# Nanobody substitutions against a bacterial S23 ribosomal protein

Target, the bacterial S23 ribosomal protein: MRKFKELQIWQLGIEITKAIYKIAEKLPKEERFGIRSQMTRAAVSIPTNIAEGSSRQSDVDFRRFLEIALGSLYELETQLIVLKELSIIDNKELDPIFEIIEQESKMINRFMSKVKTFSNSPTPKPQHLTPKTQPK

Starting nanobody, numbered sequentially along its chain: QVQLQESGGGLVQPGGSLRLSCAASGSISSLSVLGWYRQAPGKQREPVAISVFGSNTNYAEPVKGRFTISRDNAQNKVYLQMNSLKPEDTAVYYCWLYTSELIELSWGQGTQVTVSS

All structures and binding outcomes described here are computed predictions, not assay measurements.

## 1. Mutant I50Y, T57E, S100E

The starting nanobody is the first parent. Its Ile50 in CDR2 rests against target Gln103, Thr57 has no stable target contact, and Ser100 in CDR3 lies against target Glu15. With all three replaced, predicted affinity decreases sharply, and the parent is kept. The mutant cannot be placed reliably on the target. Repulsion between the new Glu100 and target Glu15 is plausible, although either other substitution could contribute.

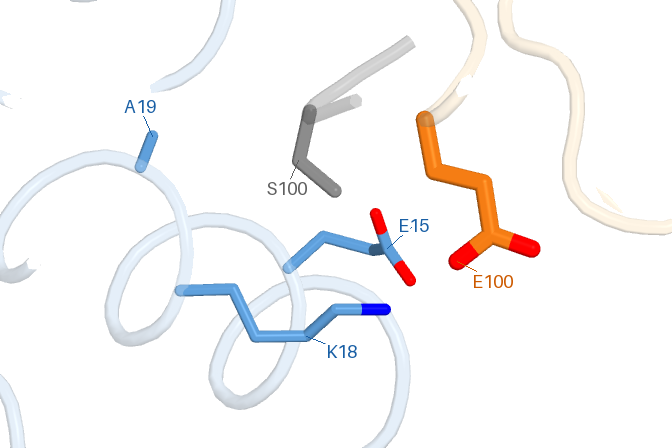
S100E is overlaid on the parent's pose near target Glu15, Lys18 and Ala19, with the old side chain gray, the new one orange and target residues blue. Dashes in these pictures mark polar contacts in a single prediction; the text goes by what most predictions agree on, which may be fewer bonds.

## 2. Mutant Y98W

Tyr98 in CDR3 contacts target Ile100. Tryptophan here is predicted to bind far more tightly, and this mutant becomes the parent. Trp98 keeps that contact and also reaches target Glu15 and Ala19, suggesting that the larger indole ring fills space between helices that tyrosine leaves open. Nanobody Val33, Val52 and Ser100 gain contacts with target Ile100, Leu12 and Lys18, respectively, while nanobody Ile103 leaves target Lys22.

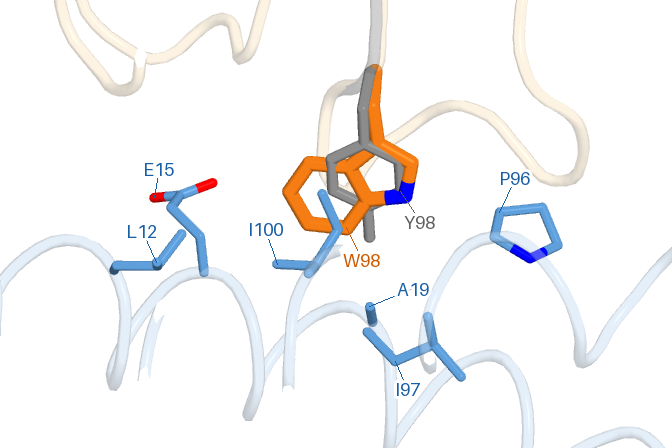
Y98W is shown among target Leu12, Glu15, Ala19, Pro96, Ile97 and Ile100.

## 3. Mutant V33P, E101R, I103V

Val33 in CDR1 touches target Ile100. In CDR3, Glu101 forms a salt bridge with target Lys22, and Ile103 now lies against target Lys26 and Glu93. Predicted affinity increases, and all three substitutions are carried forward.

Pro33 holds the old contact, Arg101 has no steady partner, and Val103 meets target Lys18 and Lys22. The nanobody shifts, bringing its Leu31 to target Gln11 and hydrogen bonding its Tyr37 to the backbone of target Asp95. Some contacts with target Gln8, Glu15 and Met107 are lost. The new seating may outweigh the missing salt bridge, but no single substitution can be credited.

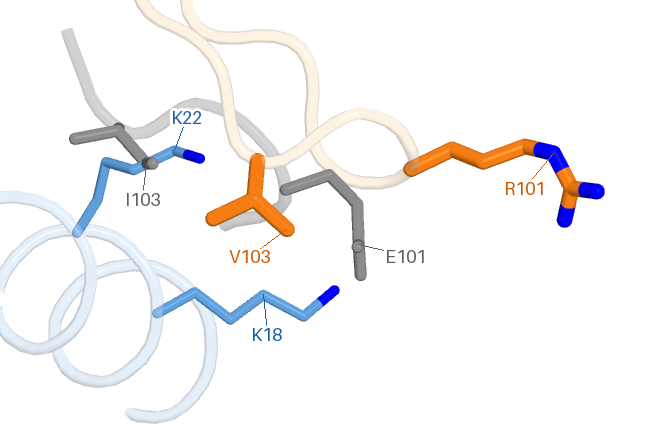
I103V and E101R appear near target Lys18 and Lys22, with the old nanobody overlaid on the new pose.

## 4. Mutant F53T, T57S

Phe53 in CDR2 covers target Gln8, Gln11, Leu12 and Met107, whereas Thr57 only grazes target Gln103. The mutant is predicted to bind more weakly and is set aside. Thr53 reaches only Gln8, Ser57 remains marginal, and nanobody Asn58 loses a hydrogen bond to target Lys106. The likelier cause is removal of the aromatic ring, since a small polar side chain cannot cover this partly hydrophobic patch.

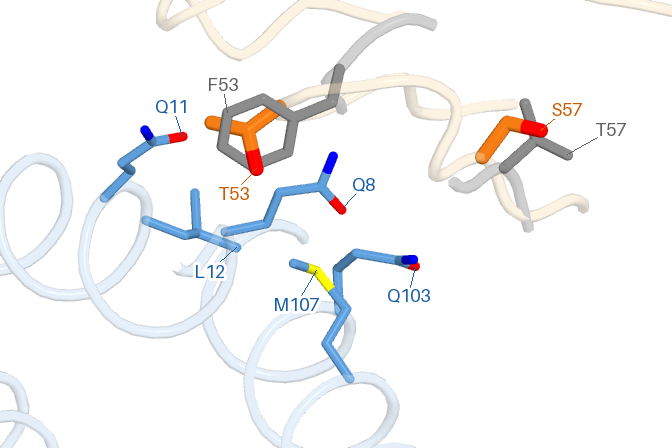
F53T and T57S are shown with target Gln8, Gln11, Leu12, Gln103 and Met107.

## 5. Mutant S30I, L34V, R101P

Ser30 and Leu34 in CDR1 and Arg101 in CDR3 all lack persistent target contacts. Their replacement is predicted to be strongly deleterious, so the parent stays. Ile30 and Val34 remain off the target, and Pro101 just brushes target Lys18. Nanobody Trp98, however, trades its hydrogen bond to target Glu15 and its contact with Lys18 for contacts with target Ile97 and Ile100. The effect is probably indirect, perhaps through proline reshaping CDR3 or Val34 altering the nanobody's core.

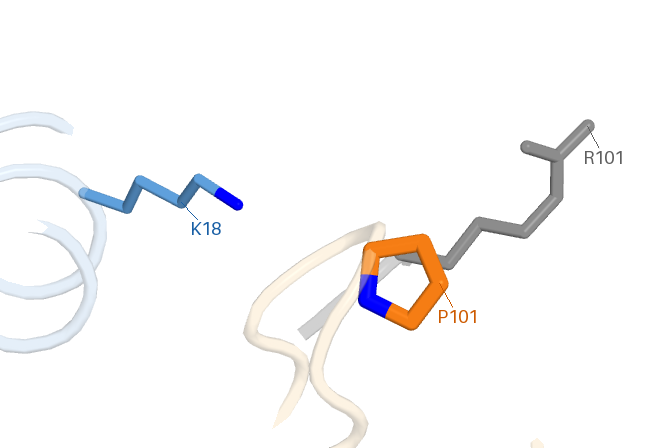
R101P is shown beside target Lys18.

## 6. Mutant L31F, P33V

In CDR1, Leu31 contacts target Gln11 and Pro33 contacts target Ile100. Predicted affinity decreases greatly, and neither substitution is retained. Phe31 and Val33 keep the same partners, but the pose moves. CDR2 regains earlier contacts with target Gln8, Gln103 and Met107, while framework Tyr37 loses its hydrogen bond to target Asp95 and its packing against Asp95 and Glu99. Proline's rigidity may support the parent's seating, or the bulky Phe31 may disturb it.

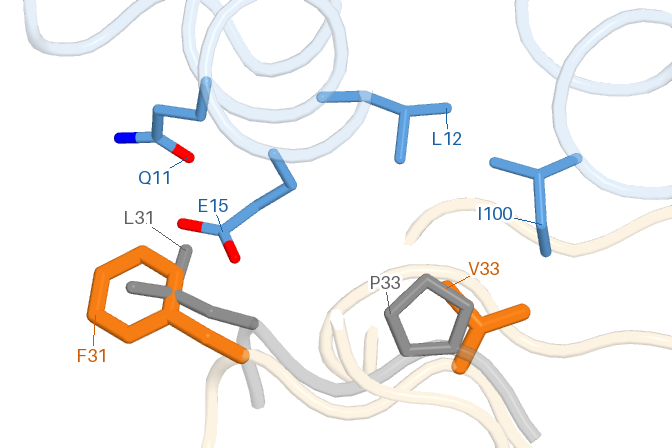
P33V and L31F are shown with target Gln11, Leu12, Glu15 and Ile100.

## 7. Mutant G54E

Gly54 in CDR2 makes no lasting contact with the target. Glutamate is predicted to be neutral, and the parent is unchanged. Glu54 also finds no partner, so its charge probably faces solvent.

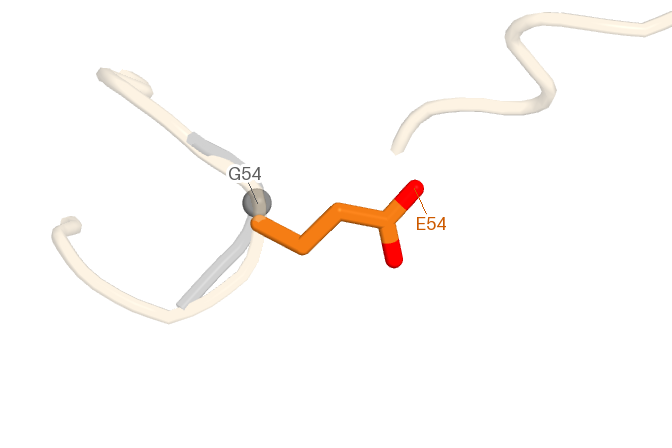
G54E is shown with no target residue near enough to draw.

## 8. Mutant S32D, T99S

Neither Ser32 in CDR1 nor Thr99 in CDR3 steadily touches the target. The mutant is predicted to bind more tightly and becomes the new parent. Asp32 and Ser99 also stay clear of the target, so contacts do not explain the gain. Both adjoin interface residues of the nanobody and might influence loop conformation.

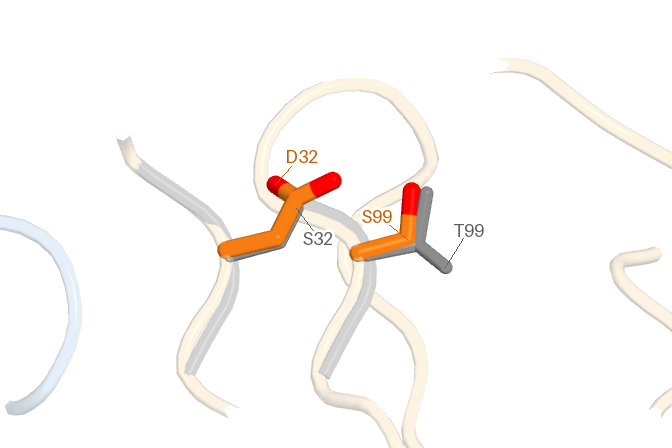
S32D and T99S are shown, with no target residue in drawing range.

## 9. Mutant L31P, S100T, L105W

Leu31 touches target Gln11. Ser100 hydrogen bonds to target Glu15 and Lys18, with a further bond from its backbone to Lys18. Leu105 in CDR3 rests on target Glu93 and Pro96. The combination is predicted to be deleterious and is dropped.

Pro31 leaves the target, and Thr100 still touches Glu15 but keeps only the backbone hydrogen bond. Trp105 contacts target Pro96, Ile97 and Ile100, while nanobody Arg45 and Phe53 separate from target Lys92 and Leu12, respectively. Added hydrophobic contact apparently fails to offset these losses.

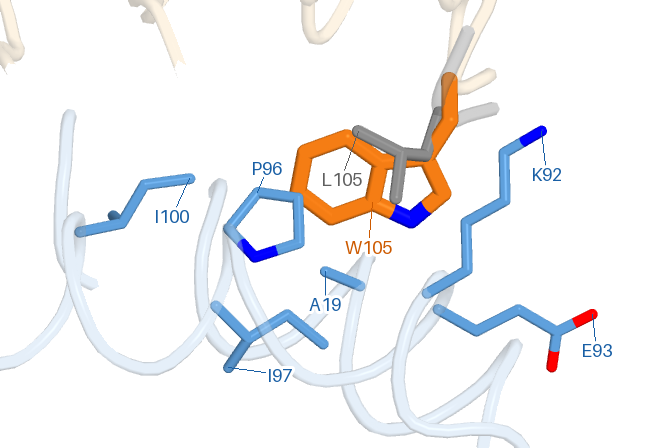
L105W is shown among target Ala19, Lys92, Glu93, Pro96, Ile97 and Ile100.

## 10. Mutant V103L, L105M

Val103 lies against target Lys18 and Lys22, and Leu105 against target Glu93 and Pro96. Predicted affinity is essentially unchanged, so the parent stands. Leu103 keeps both lysines, Met105 keeps only Pro96, and nanobody Ser100 loses its backbone bond to Lys18. These positions seem to accept similar nonpolar side chains, which can lie along lysine's hydrocarbon stem or against a proline ring.

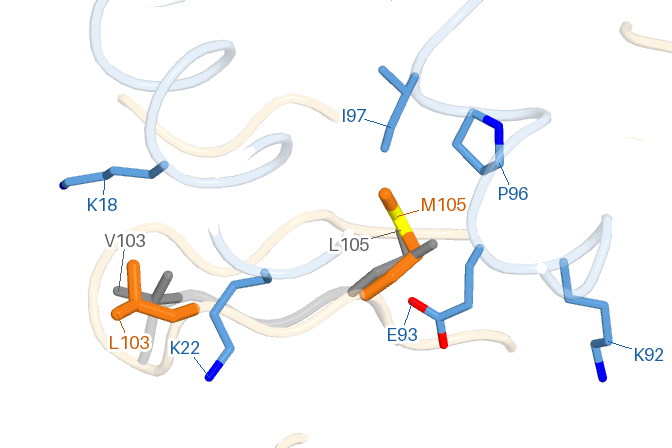
L105M and V103L are shown with target Lys18, Lys22, Lys92, Glu93, Pro96 and Ile97.

## 11. Mutant L31I, S100N, L105I

These substitutions replace Leu31 at target Gln11, Ser100 at target Glu15 and Lys18, and Leu105 at target Glu93 and Pro96. Weaker binding is predicted, and the parent is retained.

Ile31 only skims Gln11 and Glu15. Asn100 preserves the bonds to Lys18 but touches Glu15 without hydrogen bonding, and Ile105 exchanges Glu93 for target Ile97. Nanobody Trp98 gains target Ile100, while the Arg45 and Phe53 contacts lost in mutant 9 disappear again. Both mutants lack the bond from position 100 to Glu15, suggesting that serine's small hydroxyl side chain fits best, though both also alter positions 31 and 105.

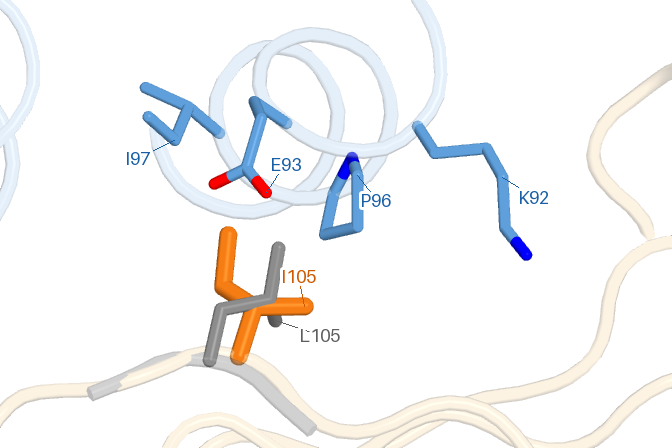
L105I is shown near target Lys92, Glu93, Pro96 and Ile97.

## 12. Mutant N58H

Asn58 in CDR2 lies against target Lys106 and hydrogen bonds to it. Histidine leaves predicted affinity about the same and is not adopted. His58 preserves the hydrogen bond, although the packing is lost, as is a bond between nanobody Asn56 and target Gln8. Either side chain can accept a hydrogen bond from lysine, which may explain the tolerance.

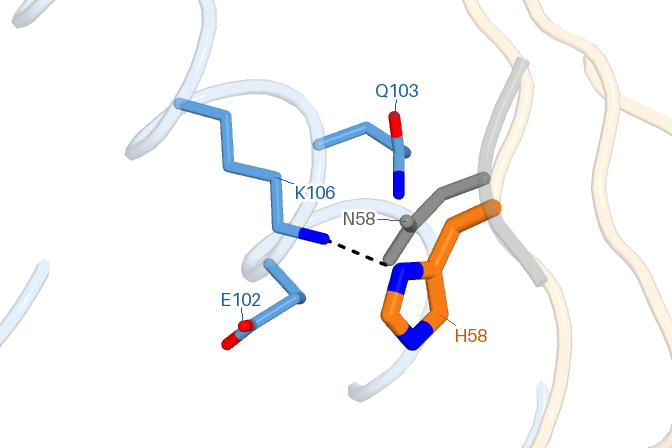
N58H is shown with target Glu102, Gln103 and Lys106.

## 13. Mutant I50Y, F53L

Ile50 contacts target Glu99, Ile100 and Gln103, while Phe53 spans target Gln8, Gln11, Leu12 and Met107. Predicted affinity decreases, and the parent remains. Tyr50 gains a hydrogen bond to target Glu102 but gives up Ile100, and Leu53 reaches only Gln8. Nanobody Asn56 and Asn58 lose packing against target Met107 and Lys106, respectively. Leucine retreats just as threonine does in mutant 4, so position 53 probably needs a broad ring as well as hydrophobicity, though Tyr50 may share the blame.

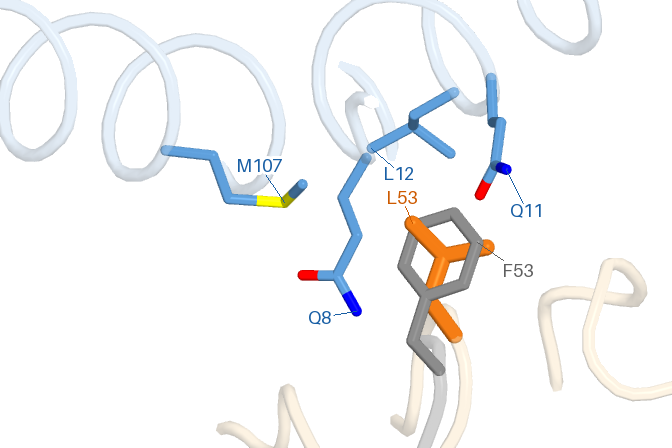
F53L is shown against target Gln8, Gln11, Leu12 and Met107.

## 14. Mutant V52E, N58D

Val52 in CDR2 sits against target Leu12 and Gln103, and Asn58 bonds to target Lys106. This acidic pair is predicted to bind far more weakly and is discarded. No dependable pose emerges. Aspartate could in principle pair with Lys106, so the stronger suspect is Glu52, whose charge would be costly to bury beside a leucine.

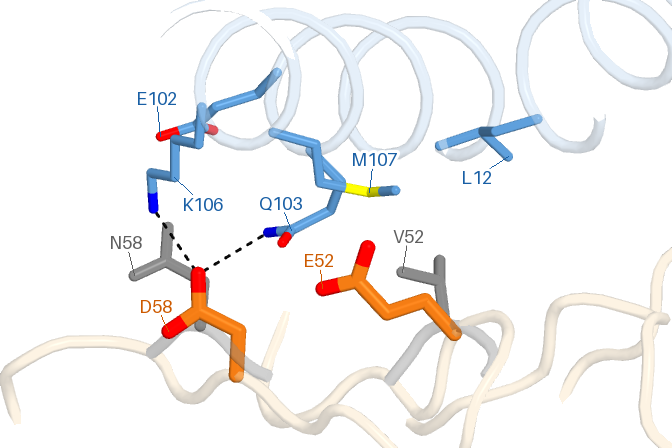
N58D and V52E are shown with target Leu12, Glu102, Gln103, Lys106 and Met107.

## 15. Mutant S29L, L31G

Ser29 in CDR1 has no regular target partner, and Leu31 touches target Gln11. The pair is predicted to be neutral, leaving the parent in place. Leu29 makes no stable contact, and Gly31 only grazes target Glu15. Leucine's contact with Gln11 therefore appears to contribute little.

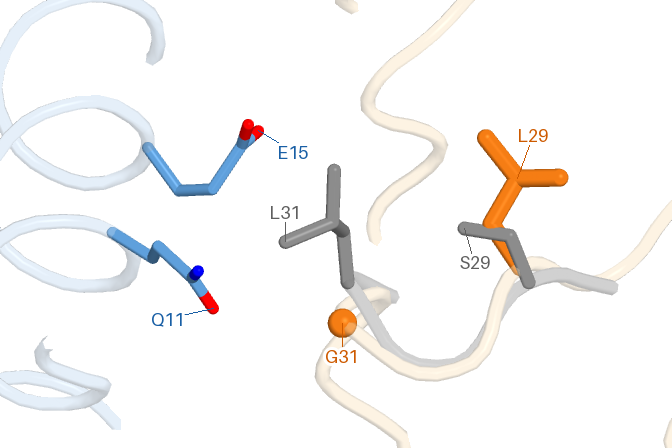
L31G and S29L are shown near target Gln11 and Glu15.

## 16. Mutant L31I

Here Leu31, beside target Gln11, is replaced alone. Predicted affinity holds roughly level, and the parent is kept. Ile31 makes only glancing contact with target Gln11 and Glu15. This tolerance suggests that the loss in mutant 11 comes from S100N, L105I or both.

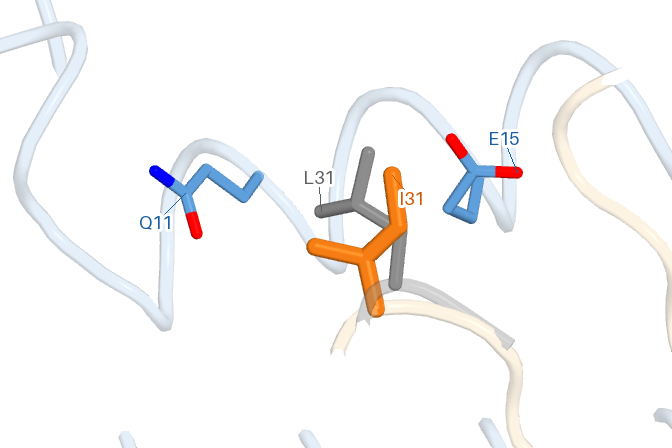
L31I is shown beside target Gln11 and Glu15.

## 17. Mutant L105P

Leu105 rests against target Glu93 and Pro96. Proline is predicted to be severely deleterious and is rejected. The mutant has no reliable pose. Because methionine is tolerated here in mutant 10, the likely problem is the backbone: proline removes an amide hydrogen and restricts rotation, which could distort the end of CDR3.

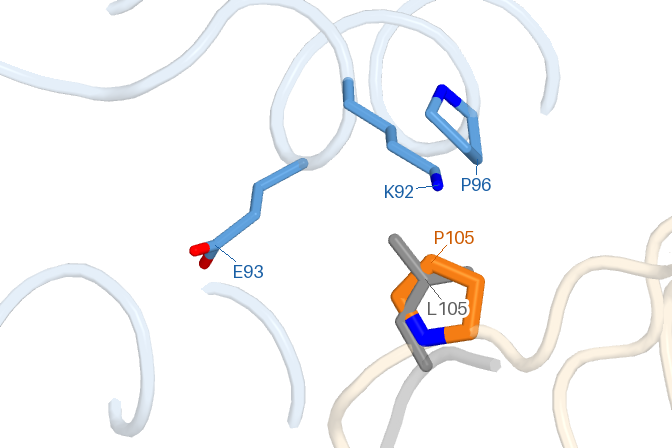
L105P is shown with target Lys92, Glu93 and Pro96.

## The resulting design

The best design is mutant 8, carrying S32D, V33P, Y98W, T99S, E101R and I103V. It has a confidently modelled interface and is predicted to bind far more tightly than the starting nanobody.

Final sequence: QVQLQESGGGLVQPGGSLRLSCAASGSISSLDPLGWYRQAPGKQREPVAISVFGSNTNYAEPVKGRFTISRDNAQNKVYLQMNSLKPEDTAVYYCWLWSSRLVELSWGQGTQVTVSS

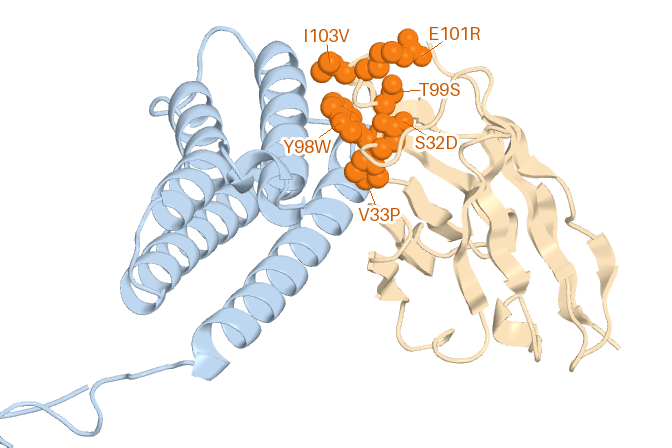
The whole final complex shows the target in pale blue, the nanobody in pale orange and side chains that differ from the start as orange spheres.

## What the target wants from a binder

The predictions favor large aromatic side chains against the target's helices. The clearest case is nanobody Trp98, which hydrogen bonds to target Glu15 and contacts Lys18 and Ala19. Phe53 also appears important for covering target Gln8, Gln11, Leu12 and Met107. Compact nonpolar residues suit the surroundings, with nanobody Pro33 and Ile50 at target Ile100 and Val52 at target Leu12. Aliphatic side chains at nanobody positions 103 and 105 suit the target's Lys18 and Lys22 stems and Pro96, respectively.

The favored polar contacts join nanobody Ser100 to target Glu15 and Lys18, Asn58 or His58 to target Lys106, and Tyr37 to target Asp95 and Glu99. Nanobody Trp96 and Trp107, never varied, add packing around target Pro96. Asp32 and Ser99 are favored as a pair despite lacking steady contacts, while positions 31 and 54 tolerate some change.

The predictions argue against proline at nanobody position 105. With less certainty, because these substitutions come in combinations, they also disfavor proline at 101, acidic residues at 52 or 100, tyrosine at 50, smaller side chains at 53, and replacement of Pro33 or Ser100.